# Nanobody substitutions at the surface of a PemK/MazF toxin

The target was a PemK/MazF family toxin of a type II toxin-antitoxin system from Streptosporangiales, possibly a single domain of the full protein. Toxins of this family typically cleave RNA.

Target sequence: MPHPSDPPKRGEIYWVDHNPARGSEQAGMRPGVIISRDSFNSRMRVVVVATMTSQVKPSLTKVAVMLPRNQPLKKEGQILSFQIMTIDKARLGGYMGCLDKNQIEDLKESLRFVWDL

Starting nanobody (VHH) sequence: QVKLQESGGGLVQPGGSLRLSCASSVPFSINTINGWYRQAPGKQRELVAGILSNGVSYYADSVKGRFTISRDDAKNTVFLQMNSLTTEDTAVYYCNALYVSLGRIDDYWGQGTQVTVSS

Predicted structure:
Amino acid sequence: MPHPSDPPKRGEIYWVDHNPARGSEQAGMRPGVIISRDSFNSRMRVVVVATMTSQVKPSLTKVAVMLPRNQPLKKEGQILSFQIMTIDKARLGGYMGCLDKNQIEDLKESLRFVWDL
Amino acid sequence: QVKLQESGGGLVQPGGSLRLSCASSVPFSINTINGWYRQAPGKQRELVAGILSNGVSYYADSVKGRFTISRDDAKNTVFLQMNSLTTEDTAVYYCNALYVSLGRIDDYWGQGTQVTVSS
């Protein structure tokens, strides 16, 4: 299995702490995939992530990216291309896996569609 | 508790038009995704159209160019304009709202409205 990169790279999936003011609480921890480019991630204190869910809605089609089970996470899931946020690298928790090349291309296409890029 | 109520269904001739409305008891937010689905007899429920708060919309291939989804947040209502109807469009149409927070989706459905396209 691939191990985490330092600095984080596009396509890597981490637990993300969305409530740092509450210290070590697990409330608000949510999987997220790094969508910012590798050059950005290497130079900035922040990365941009898209939120992931295990509450899969296949009908979201172009505004989300379906991830089958074991590709790369044990359970099937979905990347929510409409729910992106900038987060400090210090808020990245445990590494969970990494998208393959085709999944990254699907993610780029979905992001272009949602954000008109 | 979100309640969704569809209206505007009915009987129409091929080539005709209908406009479906779906009113929500709870305001739509910037994180709400609205959709229309349909289920014909003996078939699975399928997506017809979806729309994000920023107006980005997506459609099933079978309805592209003929159907338009829209949303009026001031009225808490989502619409489906259906033009150039064919008998293949006959189905029960359901309104859907997804209220999304940090990776969590709360899914709500209307009870459906019948659309029948027949000569």
């Amino acid at each position: 299995m691939p191990h985490p990169s330092d600095p984080p790279k596009r396509g890597e999936i981490y637990w993300v702490d969305h409530n740092p003011a509450r210290g070590s609480e697990q409330a608000g921890m949510r999987p997220g995939v790094i969508i910012s480019r590798d050059s950005f991630n290497s130079r900035m204190r922040v990365v941009v992530v898209a939120t992931m869910t295990s509450q899969v809605k296949p009908s979201l089609t172009k505004v989300a990216v379906m991830l089958p089970r074991n590709q790369p996470l044990k359970k099937e899931g979905q990347i929510l291309s409409f729910q992106i946020m900038t987060i400090d690298k210090a808020r990245l928790g445990g590494y969970m896996g990494c998208l393959d090349k085709n999944q990254i291309e699907d993610l780029k296409e979905s992001l272009r569609f949602v954000w008109d890029l | 508790q979100v309640k969704l109520q569809e209206s505007g269904g009915g009987l129409v001739q091929p080539g005709g038009s209908l406009r479906l409305s779906c009113a929500s008891s709870v305001p739509f937010s910037i994180n709400t995704i609205n959709g229309w689905y349909r289920q014909a007899p003996g078939k699975q429920r399928e997506l017809v159209a979806g729309i994000l708060s920023n107006g980005v919309s997506y459609y099933a291939d079978s309805v592209k160019g003929r159907f338009t989804i829209s949303r009026d947040d001031a009225k808490n209502t989502v619409f489906l304009q259906m033009n150039s109807l064919t008998t293949e469009d006959t189905a029960v149409y359901y309104c859907n709202a997804l209220y999304v927070s940090l990776g969590r989706i709360d899914d709500y459905w209307g009870q459906g409205t019948q659309v029948t396209v027949s000569s």

The site included a stretch of the target from Thr51 to Val63, containing Lys57 and Leu60, together with Leu80, Phe82, Gln83 and Met85. The target's His18, Gln26, Arg30, Phe113 and Val114 completed it. The binder met this surface through its three complementarity-determining regions (CDRs) and some framework residues.

Every structure and effect described here was computed, and no binding measurements were used. Numbering is sequential along each chain and follows no antibody scheme. All substitutions were in the binder, and each variant was compared with its parent, the best design up to that point.

## CDR3 and the adjoining edge of CDR2

When Val56 to Ile and Gly103 to Ile were introduced together, predicted affinity fell sharply. In the parent, Val56 rested on target Phe113, and the backbone of Gly103 was hydrogen bonded to target Thr53 and Gln83. The variant could not be placed reliably on the target. A branched side chain at 103 may have disturbed that close backbone approach, but the two substitutions could not be assessed separately.

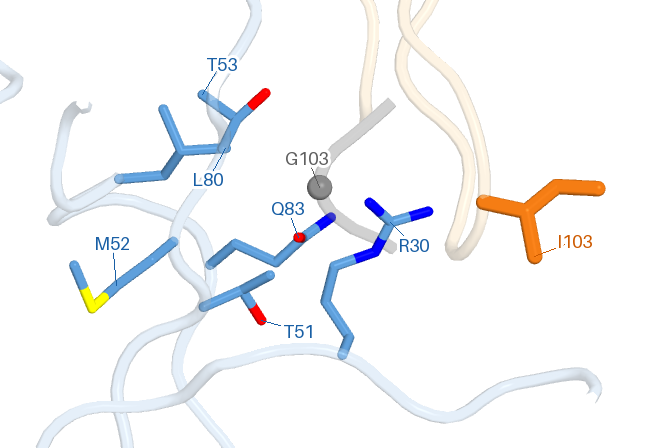
Gly103 to Ile overlaid on the parent's pose near target Arg30, Thr53 and Gln83, with the old side chain gray, the new one orange and target residues blue. Each close-up shows one of several predicted models, with close polar atoms joined by dashes; the description keeps to bonds found in a majority of the models.

With Val100 to Asp present, the binder's modelled hold loosened greatly. Val100 had packed against target Phe82, and no credible binding mode remained. Aspartate is similar in size to valine, but its charge is costly to bury against an aromatic ring.

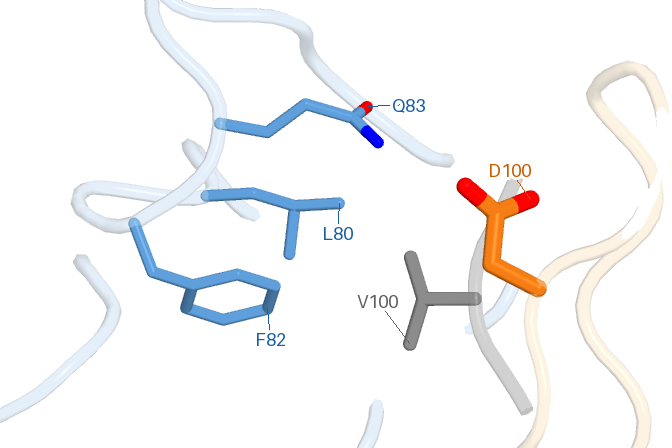
Val100 to Asp overlaid on the parent's pose beside target Leu80, Phe82 and Gln83.

Val100 to Gly also weakened predicted affinity severely. This substitution removed the side chain facing target Phe82 without adding charge, and again left the pose uncertain. Together, the Asp and Gly variants suggested that nonpolar packing was needed here, although glycine may also have made the loop too flexible.

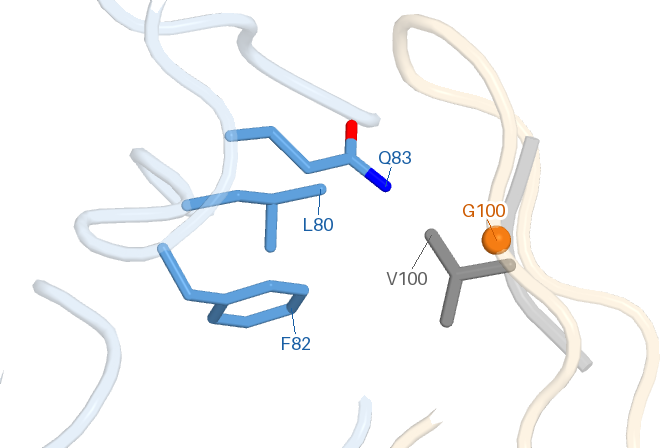
Val100 to Gly, shown with target Leu80, Phe82 and Gln83.

Following Arg104 to Met, the binder was predicted to bind about as tightly as the parent. Arg104 only grazed target Arg30 and Gln55, whereas methionine packed against Arg30. Neither that contact nor the removal of a positive charge near the target arginine brought a clear benefit, and Arg104 was retained.

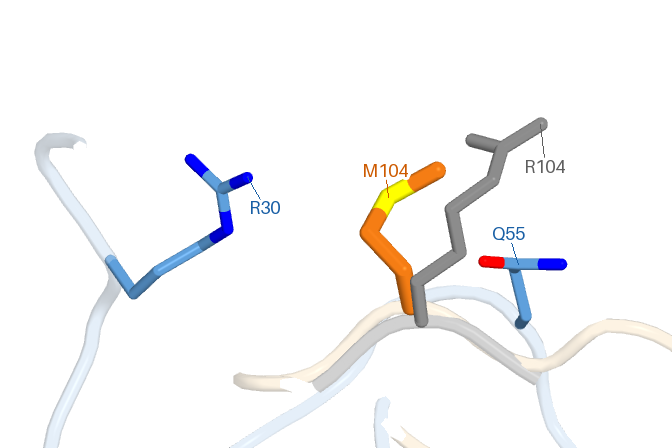
Arg104 to Met, shown with target Arg30 and Gln55.

## The CDR2 face and the CDR3 backbone and charges

Tyr58 to Asp was expected to weaken the complex greatly. The tyrosine had lain against target Leu60 and Val63, and the variant had no dependable pose. A short carboxylate was probably a poor substitute for a broad ring on these aliphatic side chains.

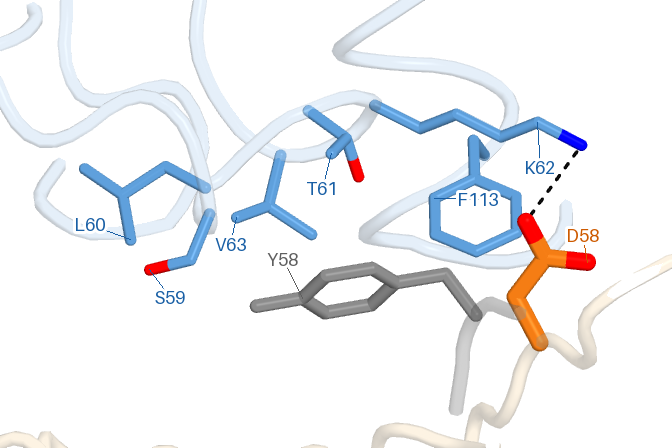
Tyr58 to Asp, shown with target Leu60, Lys62, Val63 and Phe113.

According to the model, Asp107 to Glu probably enhanced recognition of the target. Aspartate both packed against target Lys57 and formed a salt bridge with it, while glutamate kept only the salt bridge. The contacts alone did not explain the gain, though the extra methylene may have let the charges meet with less strain. This variant became the parent.

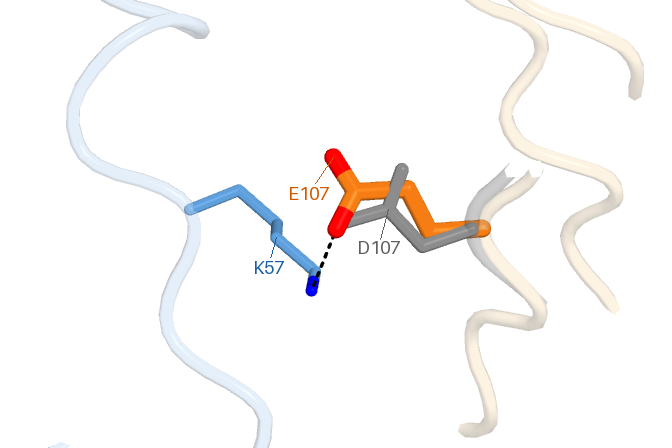
Asp107 to Glu, shown with target Lys57.

When Gly103 to Trp was introduced alone, computed affinity dropped steeply. The parent's backbone hydrogen bonds to target Thr53 and Gln83 gave way to an unresolved binding mode. A large, rigid indole was presumably hard to accommodate where the loop ran so close to the target.

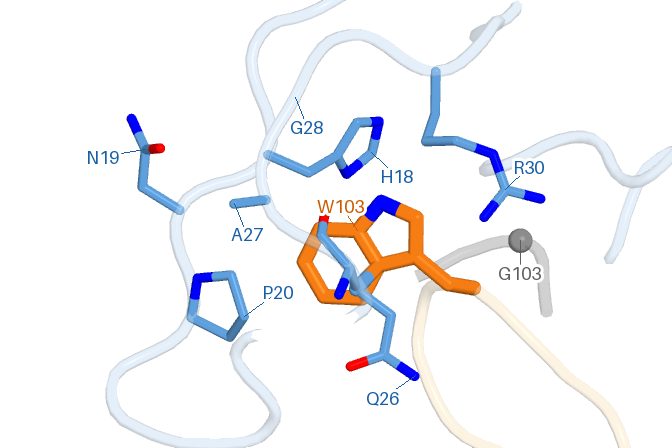
Gly103 to Trp, shown with target His18, Pro20, Gln26 and Arg30.

With Arg104 to Asp in place, the predicted hold on the target stayed about the same. The arginine had made only a glancing contact with target Gln55. Aspartate formed a salt bridge with target Arg30, and binder Leu102 gained a backbone hydrogen bond to target Gln26. Positive, neutral and negative residues thus performed alike at 104, perhaps because exposure to water left little net reward for new contacts. The substitution was not kept.

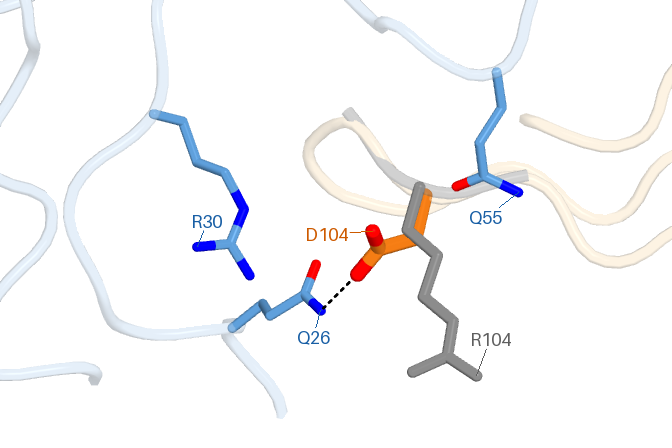
Arg104 to Asp, shown with target Gln26, Arg30 and Gln55.

Tyr58 to Arg markedly weakened predicted affinity. In this parent the ring packed against target Leu60, Val63 and Phe113, and no convincing complex was obtained with arginine. Since both charge signs had now fared badly, loss of nonpolar packing was a better explanation than repulsion from nearby target Lys62.

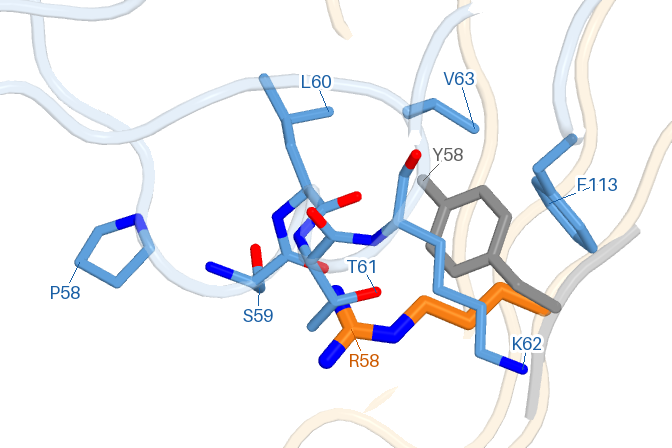
Tyr58 to Arg overlaid on the parent's pose beside target Leu60, Lys62, Val63 and Phe113.

## The CDR3 tip and the neighbouring loops

Following Leu102 to Ile, the binder was predicted to bind less tightly. Leucine packed against target His18, Gln26, Arg30 and Met85 and made a backbone hydrogen bond to Arg30. Isoleucine lost the Gln26 contact and the hydrogen bond but kept the other packing. Because the two residues are isomers, shape was the likely cause: branching next to the backbone may have shifted the loop.

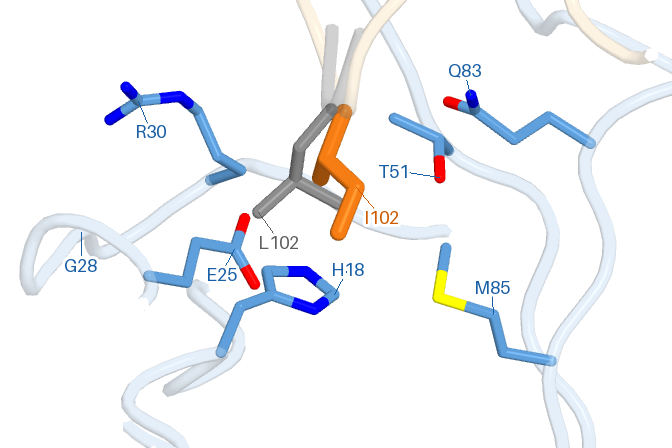
Leu102 to Ile, shown with target His18, Arg30, Gln83 and Met85.

Ser57 to Asp combined with Gly103 to Ala was expected to destabilize the complex severely. Ser57 had scarcely reached target Phe113, while Gly103 supplied backbone bonds to target Thr53 and Gln83. The variant's placement was uncertain. The added methyl group, the new charge near Phe113, or both could have been responsible.

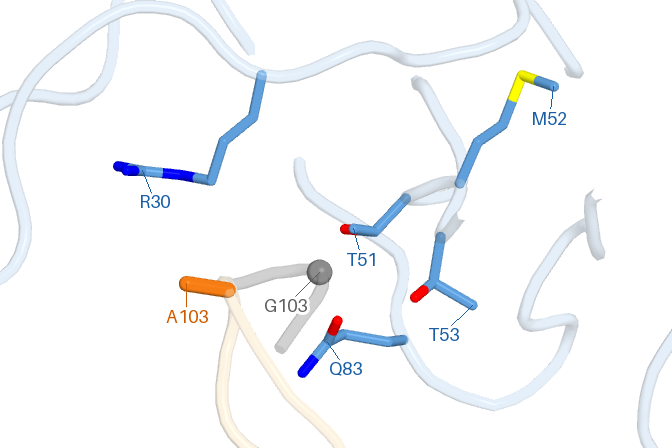
Gly103 to Ala, shown with target Arg30, Thr51, Thr53 and Gln83.

In the model, Ile33 to Phe together with Leu102 to Tyr probably impaired recognition to a large degree. Ile33 of CDR1 had packed against target Leu60 and Phe82, and Leu102 had occupied the patch around target His18 and Met85. No reliable pose emerged. Either aromatic ring might have crowded a surface suited to an aliphatic residue, but neither was tested alone.

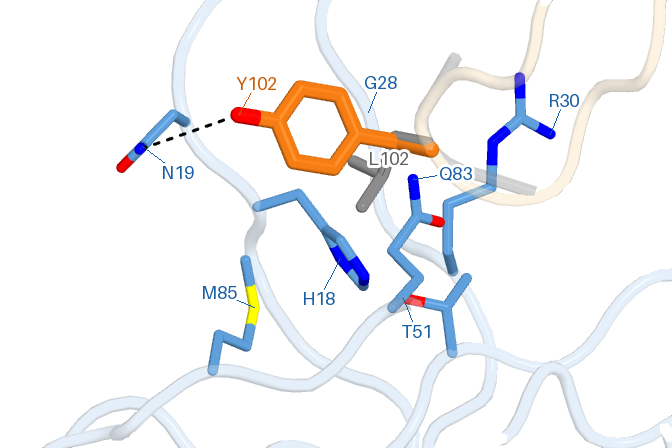
Leu102 to Tyr, shown with target His18, Arg30, Gln83 and Met85.

## The surface around target Leu60 and the CDR3 contacts

When Tyr58 to Trp and Ser101 to Ile were introduced together, predicted affinity rose. Tryptophan kept the packing on target Leu60 and Val63, gave up Phe113 and added a hydrogen bond to the backbone of target Ser59. Isoleucine packed on target Gln26, as serine had. This comparison alone could not divide the credit, and both substitutions were carried forward.

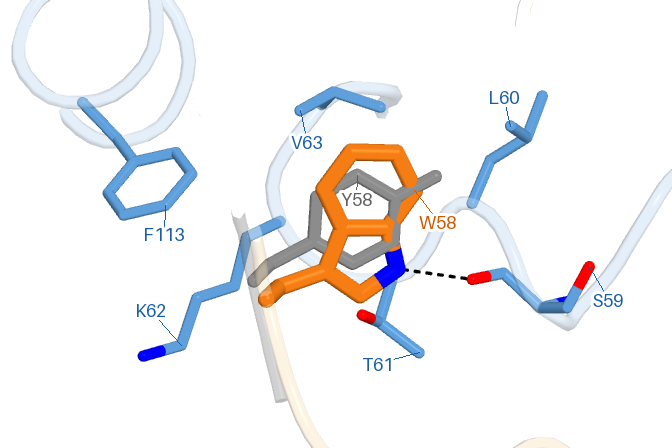
Tyr58 to Trp, shown with target Ser59, Leu60, Val63 and Phe113.

With the reversion Trp58 to Tyr, the modelled hold was essentially unchanged. The backbone bond to target Ser59 disappeared and packing on target Phe113 returned, so the two aromatic residues appeared interchangeable. Because Ile101 was still present, it was the likelier source of the preceding gain, possibly through a larger nonpolar surface against target Gln26 or a stiffer loop. The parent kept Trp58.

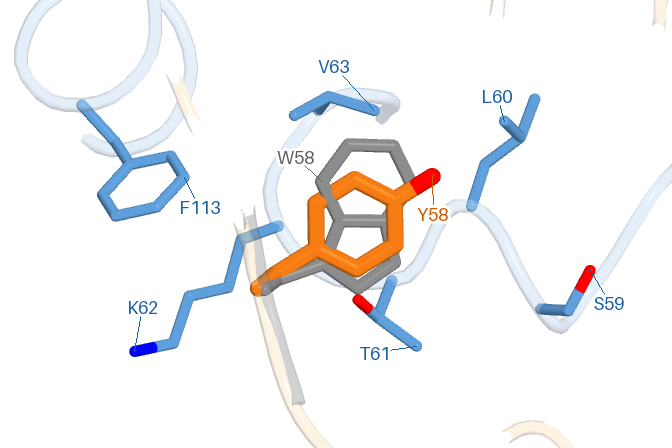
Trp58 to Tyr, shown with target Ser59, Leu60, Val63 and Phe113.

Ser57 to Ala left predicted affinity much as it was. Both residues only brushed target Phe113, so the serine hydroxyl seemed to contribute little. This did not establish whether the aspartate tried earlier would have been tolerated. Ser57 was retained.

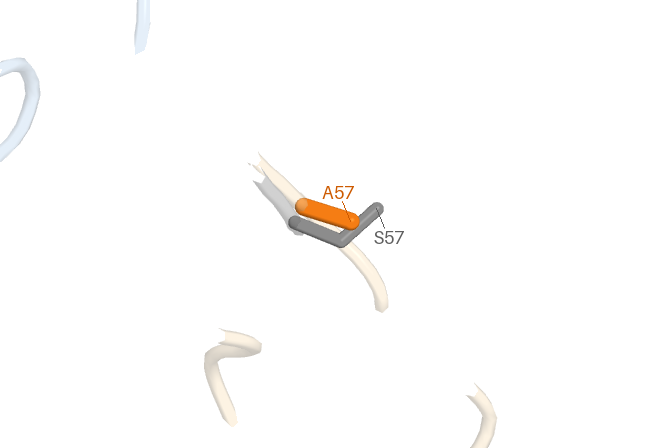
Ser57 to Ala, with no target residue near enough to be drawn.

Following Ile33 to Val, the binder was predicted to bind more tightly. Both residues packed against target Leu60 and Phe82, so the contacts offered no direct explanation. Removing a methyl group may have relieved crowding while preserving the nonpolar fit. This variant became the parent.

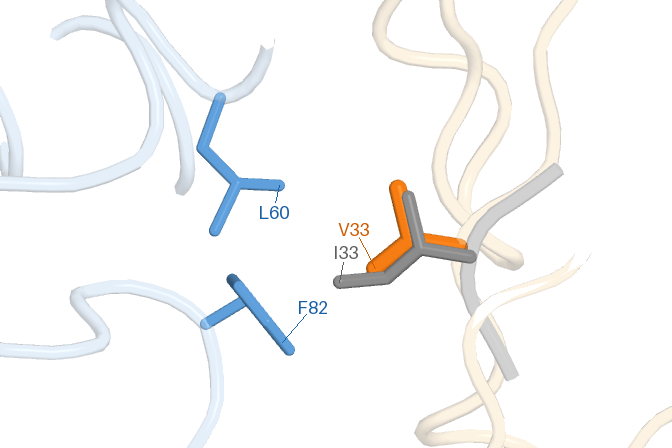
Ile33 to Val, shown with target Leu60 and Phe82.

Leu98 to Phe was expected to leave the strength of the complex about the same. Phenylalanine packed on target Lys57 and Leu60 just as leucine did. The position apparently had room for a ring but gained nothing from it, and Leu98 was kept.

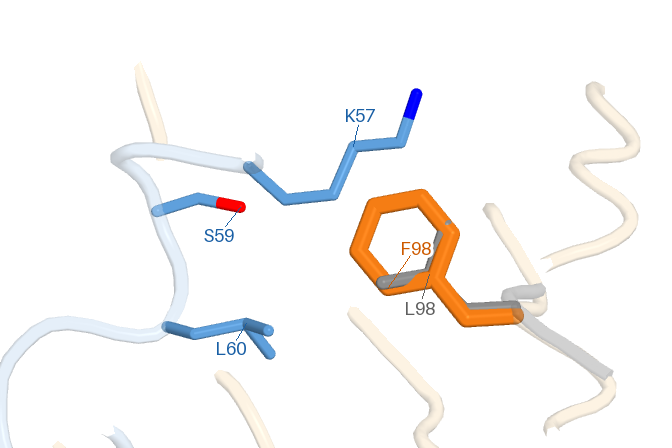
Leu98 to Phe, shown with target Lys57, Ser59 and Leu60.

According to the model, Trp58 to Met with Ile105 to Tyr probably impaired recognition severely. In this parent, Trp58 was hydrogen bonded to target Thr61 and the Ser59 backbone and packed on Val63. Methionine lost those bonds but touched target Leu60, Lys62, Val63 and Phe113. Tyr105 kept isoleucine's backbone bond to target Gln55 and its packing on Gln55 and Lys57, and also reached target Thr53 and Leu80.

Elsewhere, binder Tyr37 gained a hydrogen bond to target Lys57, but binder Val33 lost target Leu60 and binder Leu102 lost target Met85. The new contacts may therefore have come at the cost of shifting the binder on its site, although neither substitution could be singled out.

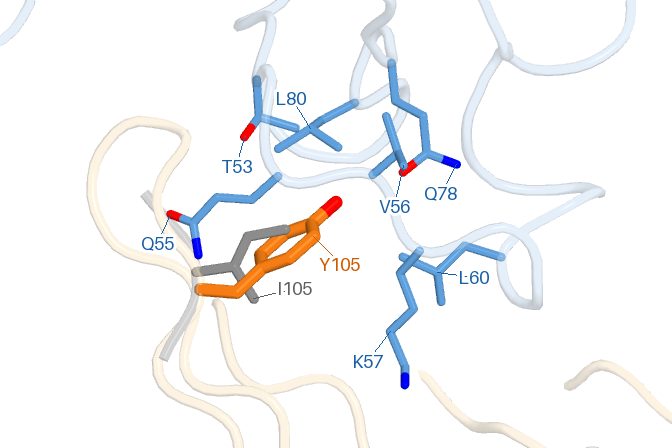
Ile105 to Tyr, shown with target Thr53, Gln55, Lys57 and Leu80.

When Gly103 to Gln was introduced, predicted affinity fell. The backbone bond to target Thr53 survived, and glutamine packed on target Thr53 and Arg30 and hydrogen bonded to the latter. However, the backbone bond to target Gln83 was lost, as was that from binder Leu102 to Arg30. A flexible side chain could thus be accommodated, but apparently at the expense of backbone pairing. The parent was retained.

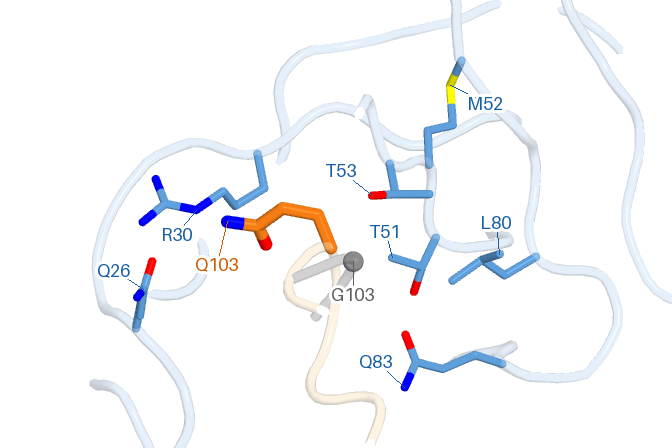
Gly103 to Gln, shown with target Arg30, Thr53 and Gln83.

## The assembled interface

The best design carried Ile33 to Val, Tyr58 to Trp, Ser101 to Ile and Asp107 to Glu. It was predicted to bind far better than the starting nanobody, and its interface was modelled with confidence.

Final sequence: QVKLQESGGGLVQPGGSLRLSCASSVPFSINTVNGWYRQAPGKQRELVAGILSNGVSWYADSVKGRFTISRDDAKNTVFLQMNSLTTEDTAVYYCNALYVILGRIDEYWGQGTQVTVSS

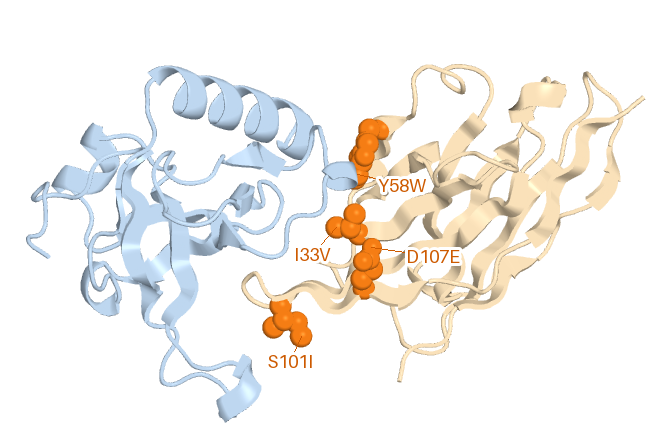
The whole final complex, with the target pale blue, the binder pale orange and the side chains that differ from the start as orange spheres.

The predictions favored a nonpolar core against target Leu60, Val63 and Phe82, formed by Val at binder position 33, Trp or Tyr at 58, and Val at 100. Binder Leu52 and Val56 extended this packing toward target Phe113 and Val114, and framework Tyr37 and Leu47 met target Ser59, but none of these was varied alone.

In CDR3, they favored Gly103 for its backbone bonds to target Thr53 and Gln83, Leu102 against target His18 and Met85, and Glu107 paired with target Lys57. Ile101 beside target Gln26 was probably helpful, and Ile105 supplied a backbone bond to target Gln55. Binder positions 57, 98 and 104 tolerated the single substitutions tried, without benefit.

The predictions argued against charge at 58, Asp or Gly at 100, Ile at 102 and replacement of Gly103. Added contacts were no guarantee of improvement on this target, particularly when existing packing or backbone hydrogen bonds were lost in exchange.